# Side-chain replacements in a minibinder for a COX assembly protein

The target was a COX assembly mitochondrial protein from the indigoferoid/millettioid clade, possibly a single domain of it.

Target sequence: MRREDTCERVEKALRECHQRVPPGPSRNSACRHLNQALAMCLVSLACPEESEAVRTLCSTAGTALKRHQCQQAQLSLSRCLSSHQTIP

Starting binder sequence: SKEEKKEKKEIKKIAKKMKKIAKKADLSKEEKKEAIKAIDKLAKSPQGAALLKFLYSLMVKKGVPSIAILLMLQDLAASDGGNPLAFLVKLFSN

Co-folded model of the target and the binder:
């Protein structure tokens, strides 16, 4: 539950942001950073190894080989997400 | 292939269900419109479809609030070329 606790804190912050900012275009902009943080947290929780591979292989300047390795890591993450691997 | 056809049918069903949830959510008309556009855009690619399937499972199996998922979709669909993993890559890479 330790990693899930971290995402719960981000989820709470996002919900609070939505309550504070009225519905409309400004809410999406004002809460965008929290949307991004939640997405990263949930993906990392569900697919930790695949997420680390993307971080490692897609962070360097792109030669053709590095772009291929990054693409393979992205496909691996995509497959993991499709399997519905979430931590209870 | 048969596997790809089954996957596309499943993604169409999930997208339809997510759009129905979006129409009923406590969101503005503009937020609903953007969520529906994002769902359609994500469903067009295998990577976006995988992300839609994952997010749908979070809403129905894990109880993540639908409003949080629906607003997150706008950022995920906004990536250049419609590849939502490209957006995640930028976030993970700094």
């Amino acid at each position: 539950m330790r990693r899930e606790d971290t995402c719960e804190r981000v989820e709470k912050a996002l919900r609070e942001c939505h309550q504070r900012v009225p519905p409309g275009p400004s809410r999406n902009s004002a809460c965008r950073h929290l949307n991004q943080a939640l997405a990263m947290c949930l993906v990392s929780l569900a697919c930790p190894e695949e997420s680390e591979a993307v971080r490692t292989l897609c962070s360097t300047a792109g030669t053709a080989l590095k772009r291929h390795q990054c693409q393979q890591a992205q496909l691996s993450l995509s497959r993991c997400l499709s399997s519905h691997q979430t931590i209870p | 292939s048969k596997e790809e056809k089954k996957e596309k049918k499943e993604i169409k069903k999930i997208a339809k269900k997510m759009k129905k949830i979006a129409k009923k959510a406590d969101l503005s008309k503009e937020e609903k419109k953007e969520a529906i556009k994002a769902i359609d855009k994500l469903a067009k690619s295998p990577q976006g479809a995988a992300l839609l399937k994952f997010l749908y499972s979070l809403m129905v199996k894990k109880g993540v609030p639908s409003i949080a998922i629906l607003l997150m979709l706008q950022d995920l669909a906004a990536s250049d070329g419609g590849n939502p993993l490209a957006f995640l890559v930028k976030l993970f890479s700094n």

All structures and binding outcomes below are computer predictions, not measurements.

## Q47A and F92L

In the starting design, the initial baseline, binder Gln47 grazed target Ser78, and Phe92 lay against target Met40, Val43, Ser51 and Arg55. Replacing both left predicted binding about the same, and the baseline was kept. Ala47 still grazed Ser78, while Leu92 met Ser51 and Val54. The smaller leucine appeared tolerable in this combination.

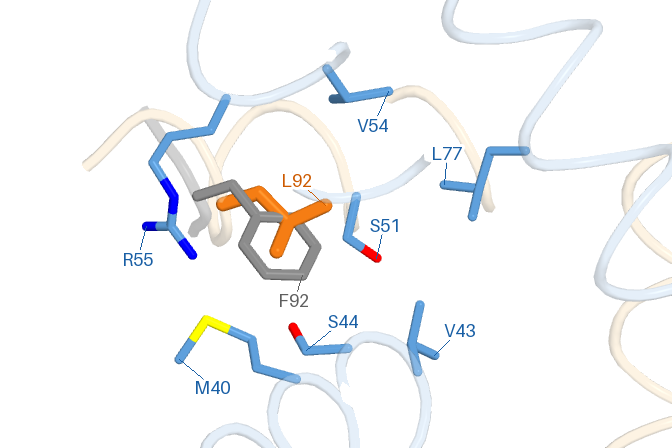
F92L beside target Met40, Val43, Ser51, Val54 and Arg55, with the old side chain gray, the new one orange and target residues blue. Each close-up shows one of several predicted models, with close polar atoms joined by dashes; the text goes by what most predictions agree on, which may be fewer bonds.

## E31M and V89T

Binder Glu31 formed a salt bridge with target Arg27 and hydrogen-bonded to the Gly24 backbone; Val89 rested on target Val54, Cys58 and Gln74. The calculation disfavored this variant. It could not be placed reliably on the target, so its contacts were unknown. Losing the charge at 31 or adding a hydroxyl to a largely nonpolar contact at 89 could have been responsible.

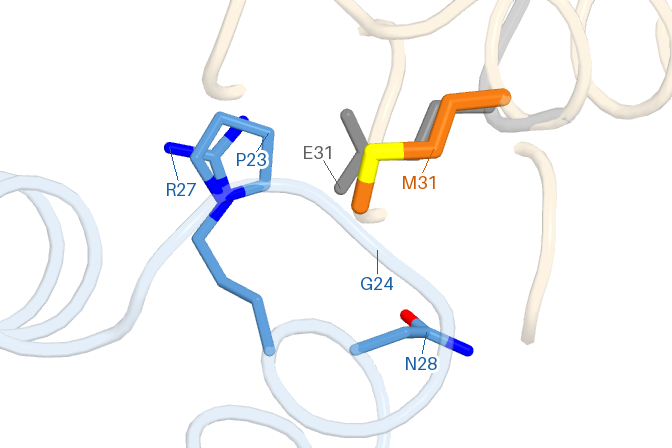
E31M, laid onto the baseline pose, near target Pro23, Gly24, Arg27 and Asn28.

## D75E and L76F

Binder Asp75 lay against target Arg32 and formed a salt bridge with it, whereas Leu76 had no lasting contact. The pair was predicted to boost binding and became the baseline. Glu75 kept the salt bridge, Phe76 stayed out of contact, and binder Asn83 gained a hydrogen bond to target Gln74. Glutamate's extra reach may have suited Arg32, although neither replacement was tested alone.

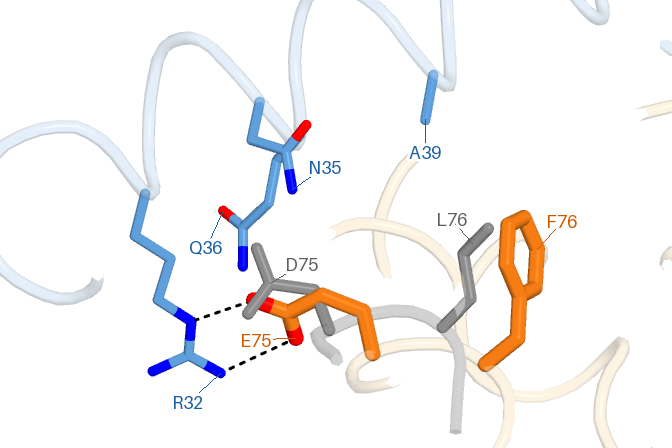
D75E and L76F with target Arg32, Asn35, Gln36 and Ala39.

## E30D, F87L and V89G

Binder Phe87 leaned on target Gln36, Val89 met Cys58 and Gln74, and Glu30 lay outside the interface. These replacements were predicted to diminish binding and were dropped. Asp30 and Leu87 made no lasting contact, and Gly89 only skimmed its neighbors. Shrinking two hydrophobic residues probably loosened the fit of the binder's fifth helix, and glycine may also have destabilized it.

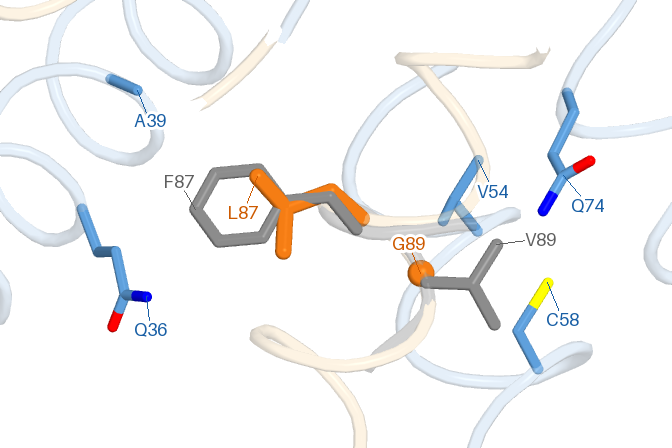
V89G and F87L with target Gln36, Ala39, Val54, Cys58 and Gln74.

## D26M and V64Y

The backbone of binder Asp26 hydrogen-bonded to target Arg27, and Val64, in another loop, touched target Leu42. The variant was disfavored by the calculation and set aside. Tyr64 reached both Glu11 and Leu42 of the target, but Met26 merely brushed Arg27. Losing the hydrogen bond and a nearby negative charge may have outweighed the added packing.

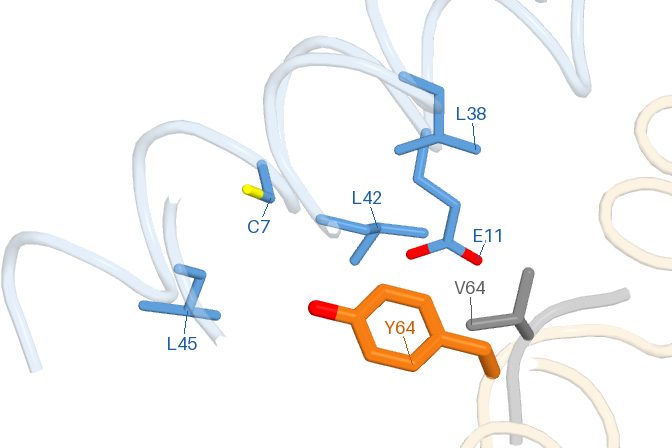
V64Y among target Cys7, Glu11, Leu38, Leu42 and Leu45.

## L71Q and V89F

Binder Leu71 lightly touched target His18, Asn28 and Asn35, while Val89 sat against Cys58 and Gln74. Predicted binding hardly changed, and the baseline stood. Gln71 remained peripheral. Phe89 met target Gln74 and Leu77, but binder Asn83 and Leu85 lost their contacts with Gln74, suggesting that the ring traded one set of interactions for another.

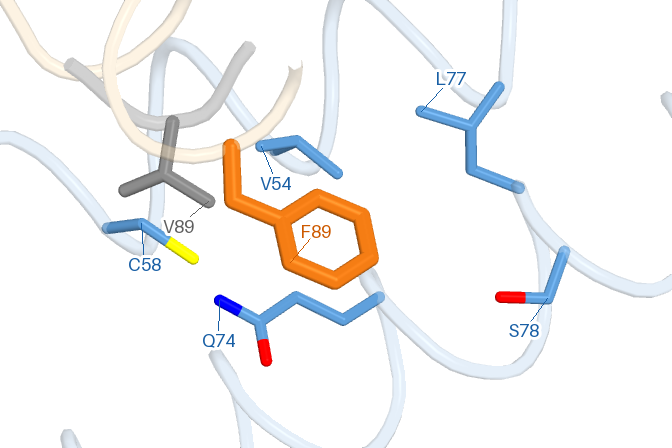
V89F near target Val54, Cys58, Gln74 and Leu77.

## E31A, K61R and A68V

Binder Glu31 contacted target Gly24 and paired with Arg27. Lys61 was unengaged, and Ala68 skimmed target Leu14, His18, Asn35 and Leu38. The calculation strongly disfavored the combination. Val68 settled against Leu14 and Arg61 brushed target Thr86, but Ala31 fell out of contact and binder Asp26 lost its hydrogen bond to Arg27. Release of Arg27 was a plausible cause, though a branched valine might also have crowded the fourth helix.

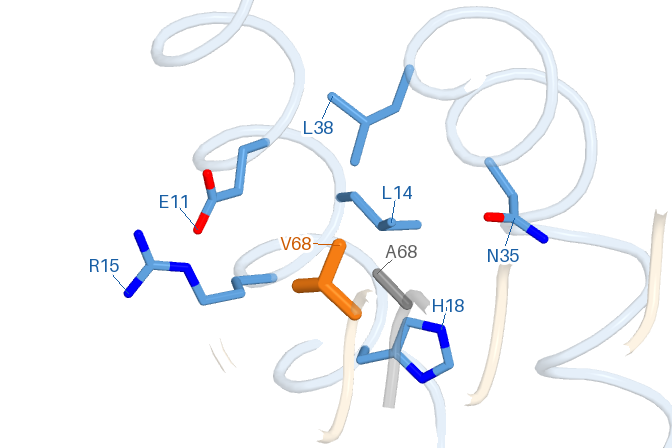
A68V facing target Leu14, His18, Asn35 and Leu38.

## I67A and L85M

Binder Ile67 rested on target His18, and Leu85 on Gln74 and Ser78. The calculation favored this variant, which became the baseline. Ala67 only grazed His18 and Arg27, while the flexible Met85 added target Leu77. Binder Gln47 and Ala50 closed onto Ser78 and Phe54 onto Leu42, as Val64, Pro65 and Ser93 lost contacts. A small repositioning of the binder may have mattered more than either side chain's own contacts.

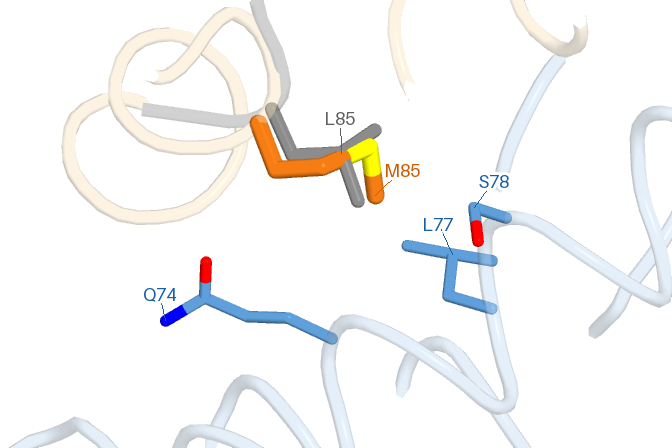
L85M against target Gln74, Leu77 and Ser78.

## K62Y and F92L

Binder Lys62 had no persistent partner, whereas Phe92 spanned target Met40, Val43, Ser51, Val54 and Arg55. Together the replacements were predicted to diminish binding sharply, and neither was kept. Tyr62 lay against target Ile87 and hydrogen-bonded to its backbone; Leu92 no longer reached Val43 or Arg55. Because F92L had been tolerated alongside Q47A, the penalty may have come from Tyr62 or from the changed baseline.

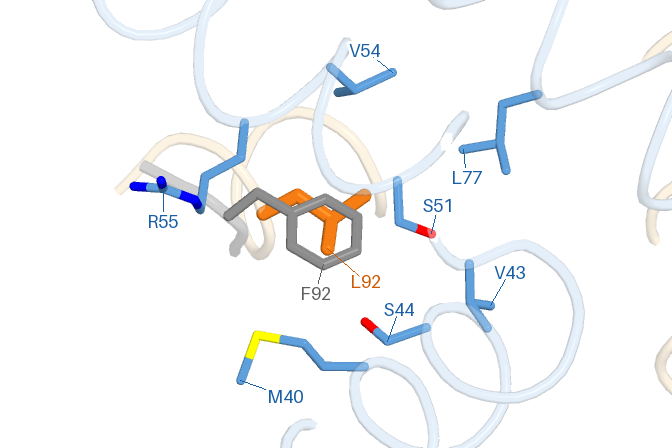
F92L with target Met40, Val43, Ser51, Val54 and Arg55.

## L51I, K53L and M85L

Binder Leu51 brushed target Leu81, Lys53 hydrogen-bonded to Ser82, and Met85 covered Gln74, Leu77 and Ser78. This set was predicted to boost binding and was carried forward. Ile51 lost contact, Leu53 only grazed target Gln85, and the restored Leu85 kept just Gln74. These losses did not explain the gain. Binder Leu58 and Lys62 did, however, now meet target Ile87, so the benefit may have come from the target's C-terminal tail.

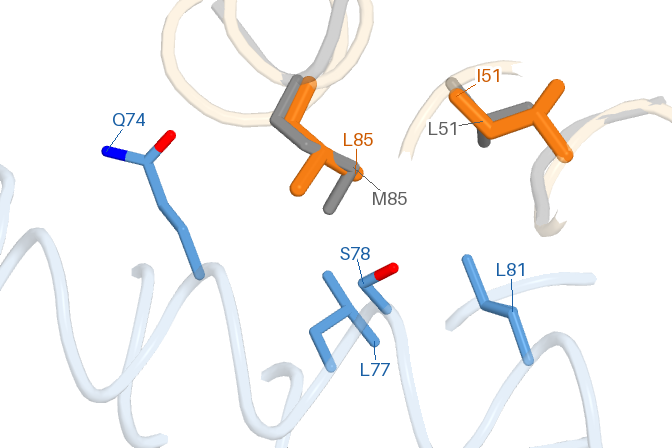
M85L and L51I with target Gln74, Leu77, Ser78 and Leu81.

## F54Y and K61M

Binder Phe54 nestled among target Val43, Ala46, Leu81 and Ile87, and Lys61 lay along Thr86. The variant was heavily disfavored by the calculation. Tyr54 hydrogen-bonded to the target Leu42 backbone and touched Ala46, Leu81 and His84, but left Val43 and Ile87. Met61 only skimmed Thr86, and binder Leu58 and Lys62 also released Ile87. A hydroxyl in this hydrophobic site may have shifted the ring and disturbed the tail.

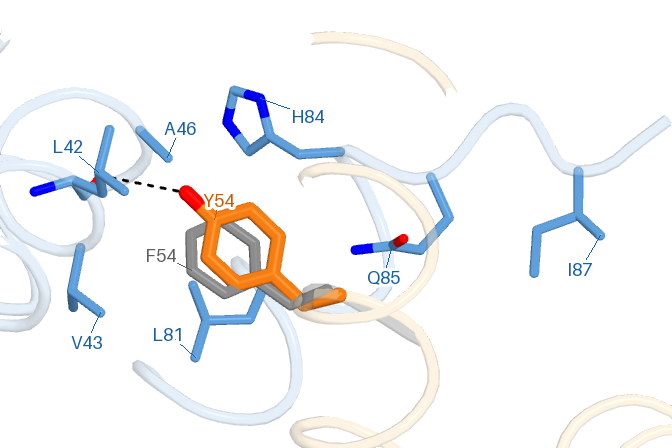
F54Y among target Leu42, Val43, Ala46, Leu81, His84 and Ile87.

## K62M and E75W

Binder Lys62 touched target Ile87 and hydrogen-bonded to the Pro88 backbone. Glu75 paired with target Arg32 and hydrogen-bonded to Gln36. Replacing both was predicted to diminish binding greatly, so the baseline remained. Met62 only brushed target Glu4, while Trp75 lay across Arg32, Asn35 and Gln36. Aromatic packing probably could not make up for the lost salt bridge and hydrogen bonds.

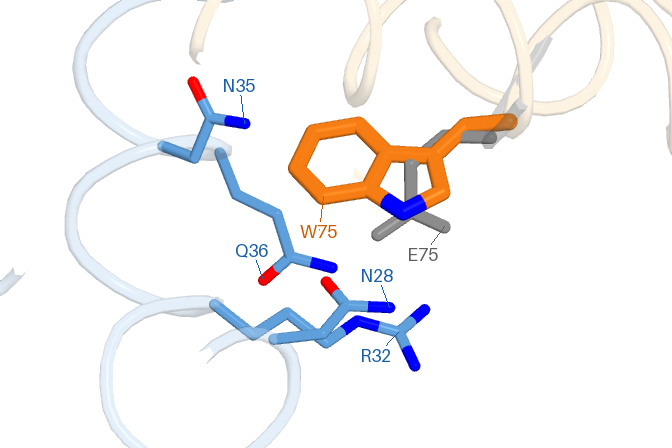
E75W beside target Arg32, Asn35 and Gln36.

## L53M and M72Y

Binder Leu53 grazed target Gln85, and Met72 fitted against Asn35, Leu38 and Ala39. The calculation strongly disfavored the pair, which was discarded. Met53 met target Ser82. Tyr72 hydrogen-bonded to the backbone at Asn35 and Ala39 but left Leu38, and binder Glu75 and Val89 lost Gln36 and Cys58, respectively. The rigid ring may have fitted poorly where methionine could bend.

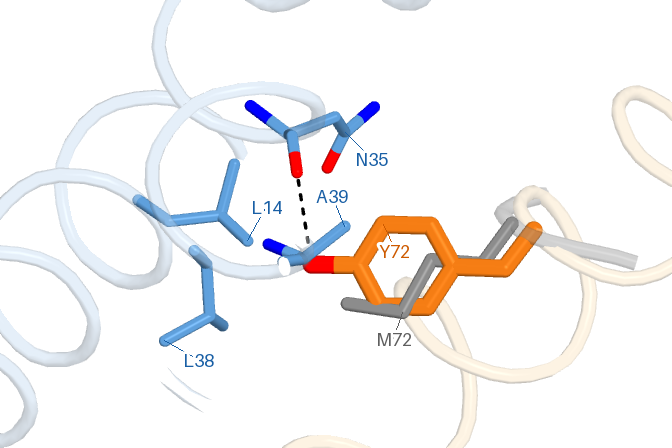
M72Y near target Leu14, Asn35, Leu38 and Ala39.

## V64I and F92L

Binder Val64 lightly touched target Glu11, Leu38 and Leu42, and Phe92 again covered Met40, Val43, Ser51, Val54 and Arg55. This variant was predicted to diminish binding markedly and was not adopted. Ile64 pressed against Glu11 and Leu38, while neighboring Pro65 lost Glu11. Leu92 gave up Met40 and Val43. Reduced hydrophobic cover or a displaced loop could have contributed, since leucine at 92 had not always been costly.

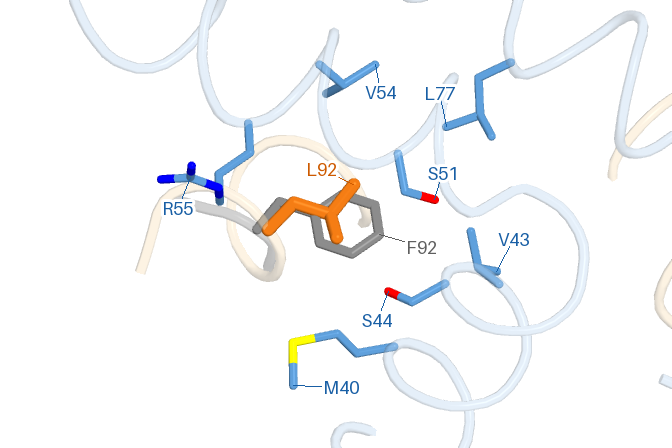
F92L with target Met40, Val43, Ser51, Val54 and Arg55.

## A50G and L53M

Binder Ala50 touched target Ser82, and Leu53 skimmed Gln85. The calculation showed no clear preference, and the baseline was retained. Gly50 brushed target Leu81 and Ser82, and Met53 brushed Ser82 and Gln85. Both positions appeared tolerant, which pointed to M72Y as the likelier liability in the earlier variant containing L53M.

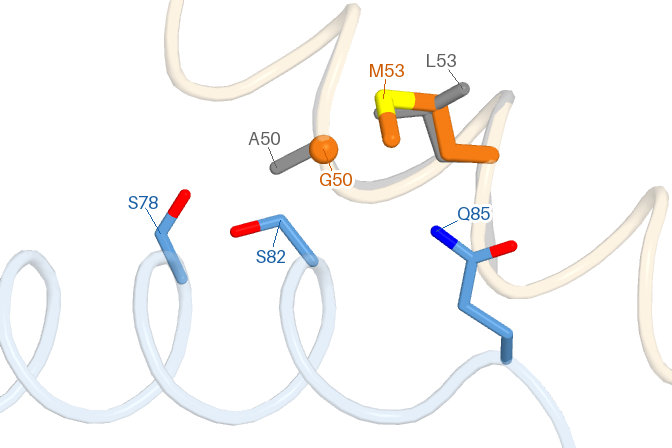
A50G and L53M with target Ser78, Ser82 and Gln85.

## E31K and K62R

Binder Glu31 formed its salt bridge with target Arg27, and Lys62 engaged Ile87 and Pro88. The replacements were strongly disfavored by the calculation. Lys31 only grazed target Asn28, and Arg62 made glancing contacts with residues including Glu11, Leu42 and Ile87. Binder Asp26 also lost its salt bridge and hydrogen bond to Arg27. Charge reversal probably repelled that arginine, although loss of the Pro88 hydrogen bond may have contributed.

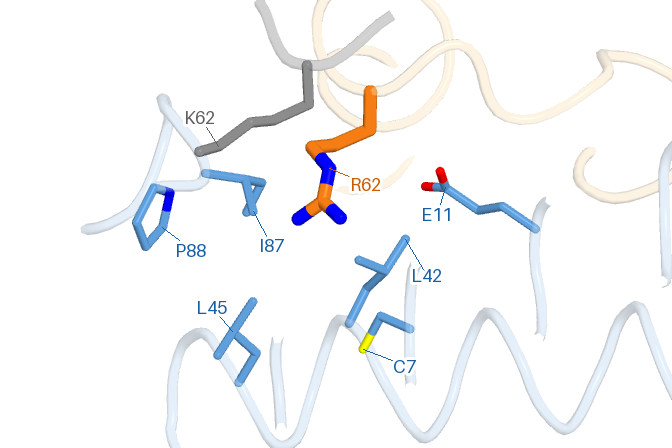
K62R among target Cys7, Glu11, Leu42, Leu45, Ile87 and Pro88.

## E31K and Q47F

In the baseline, binder Glu31 paired with target Arg27, and Gln47 brushed Leu75 and Ser78. The combination was predicted to diminish binding severely and was rejected. No reliable bound arrangement emerged, so new contacts could not be assigned. The result again fitted repulsion between Lys31 and Arg27, but crowding by Phe47 could not be excluded.

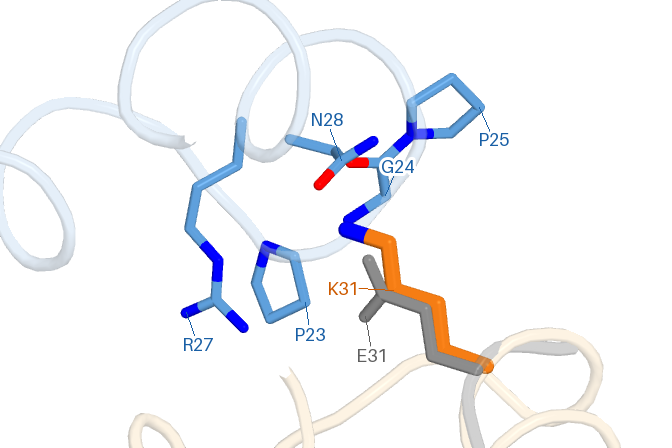
E31K, laid onto the baseline pose, near target Gly24, Pro25, Arg27 and Asn28.

## E10K and L53G

Binder Glu10, in the first helix, had no lasting target contact, and Leu53 grazed target Gln85. The calculation favored this variant, making it the new baseline. Gly53 stayed marginal. Lys10 met target Ile87, which left binder Leu58 and Lys62, while binder Lys13, Ile14 and Lys17 gathered around target Pro88. Removing the leucine may have opened a path for the tail, and the more positive helix may have suited the target's terminal carboxylate; the effects were not separated.

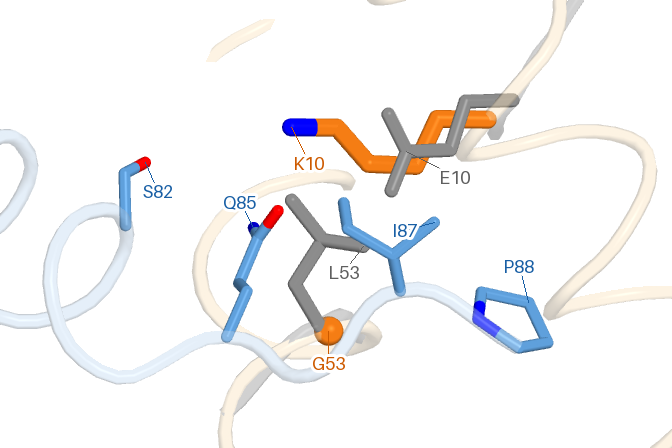
E10K and L53G with target Ser82, Gln85, Ile87 and Pro88.

## G63A, L71V and L91E

The backbone of binder Gly63 hydrogen-bonded to target Arg15, Leu71 skimmed His18, Asn28 and Asn35, and Leu91 rested on Gln36 and Met40. These replacements were predicted to diminish binding substantially and were dropped. Val71 met His18, but Ala63 lost Arg15 and Glu91 retained only Met40. Binder Asp26 released target Arg27, although Glu31 paired with it again. A charge against Met40 and a less adaptable loop were both plausible causes.

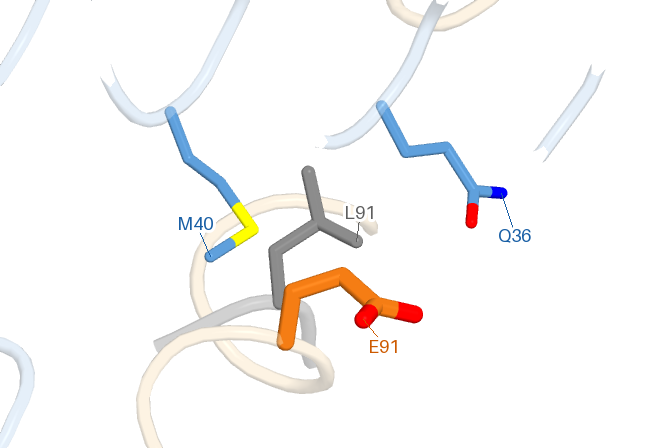
L91E beside target Gln36 and Met40.

## The final design and the target's preferences

The best design was the E10K and L53G variant, which also carried L51I, I67A, D75E and L76F. The calculation favored it strongly over the start and modelled its interface with confidence.

Final binder sequence: SKEEKKEKKKIKKIAKKMKKIAKKADLSKEEKKEAIKAIDKLAKSPQGAAILGFLYSLMVKKGVPSAAILLMLQEFAASDGGNPLAFLVKLFSN

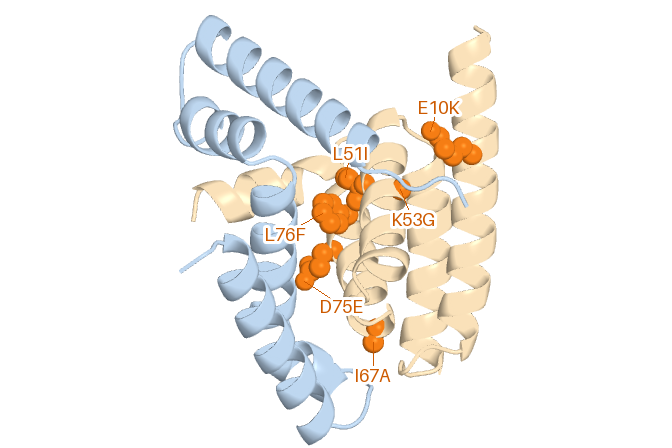
The final complex, with the target pale blue, the binder pale orange and side chains that differ from the start as orange spheres.

Because replacements were always combined, preferences at single positions remained inferences. The predictions favored a hydrophobic center: binder Phe54 against target Val43, Ala46 and Leu81, flexible Met72 against Leu38 and Ala39, Leu91 against Met40, and Phe92 across Met40, Val43 and Val54. Phenylalanine was the safer choice at 92, although leucine was once tolerated. Position 89 accepted valine or phenylalanine, while variants with threonine or glycine were disfavored.

Around this center, the predictions favored acidic binder residues facing the target's arginines: Glu75 at Arg32, and Asp26 and Glu31 near Arg27. Every variant replacing Glu31 was disfavored, even though Asp26 supplied the final salt bridge. The target's tail was best accommodated with glycine at binder position 53 and with Lys10, Lys13, Ile14 and Lys17 alongside target Ile87 and Pro88.

The predictions argued for keeping binder Lys62 and Gly63, and against tyrosine at 54 or 72, tryptophan at 75, glutamate at 91 or a positive charge at 31. Added contacts generally did not raise predicted binding when they came at the expense of these charge pairs or the hydrophobic fit.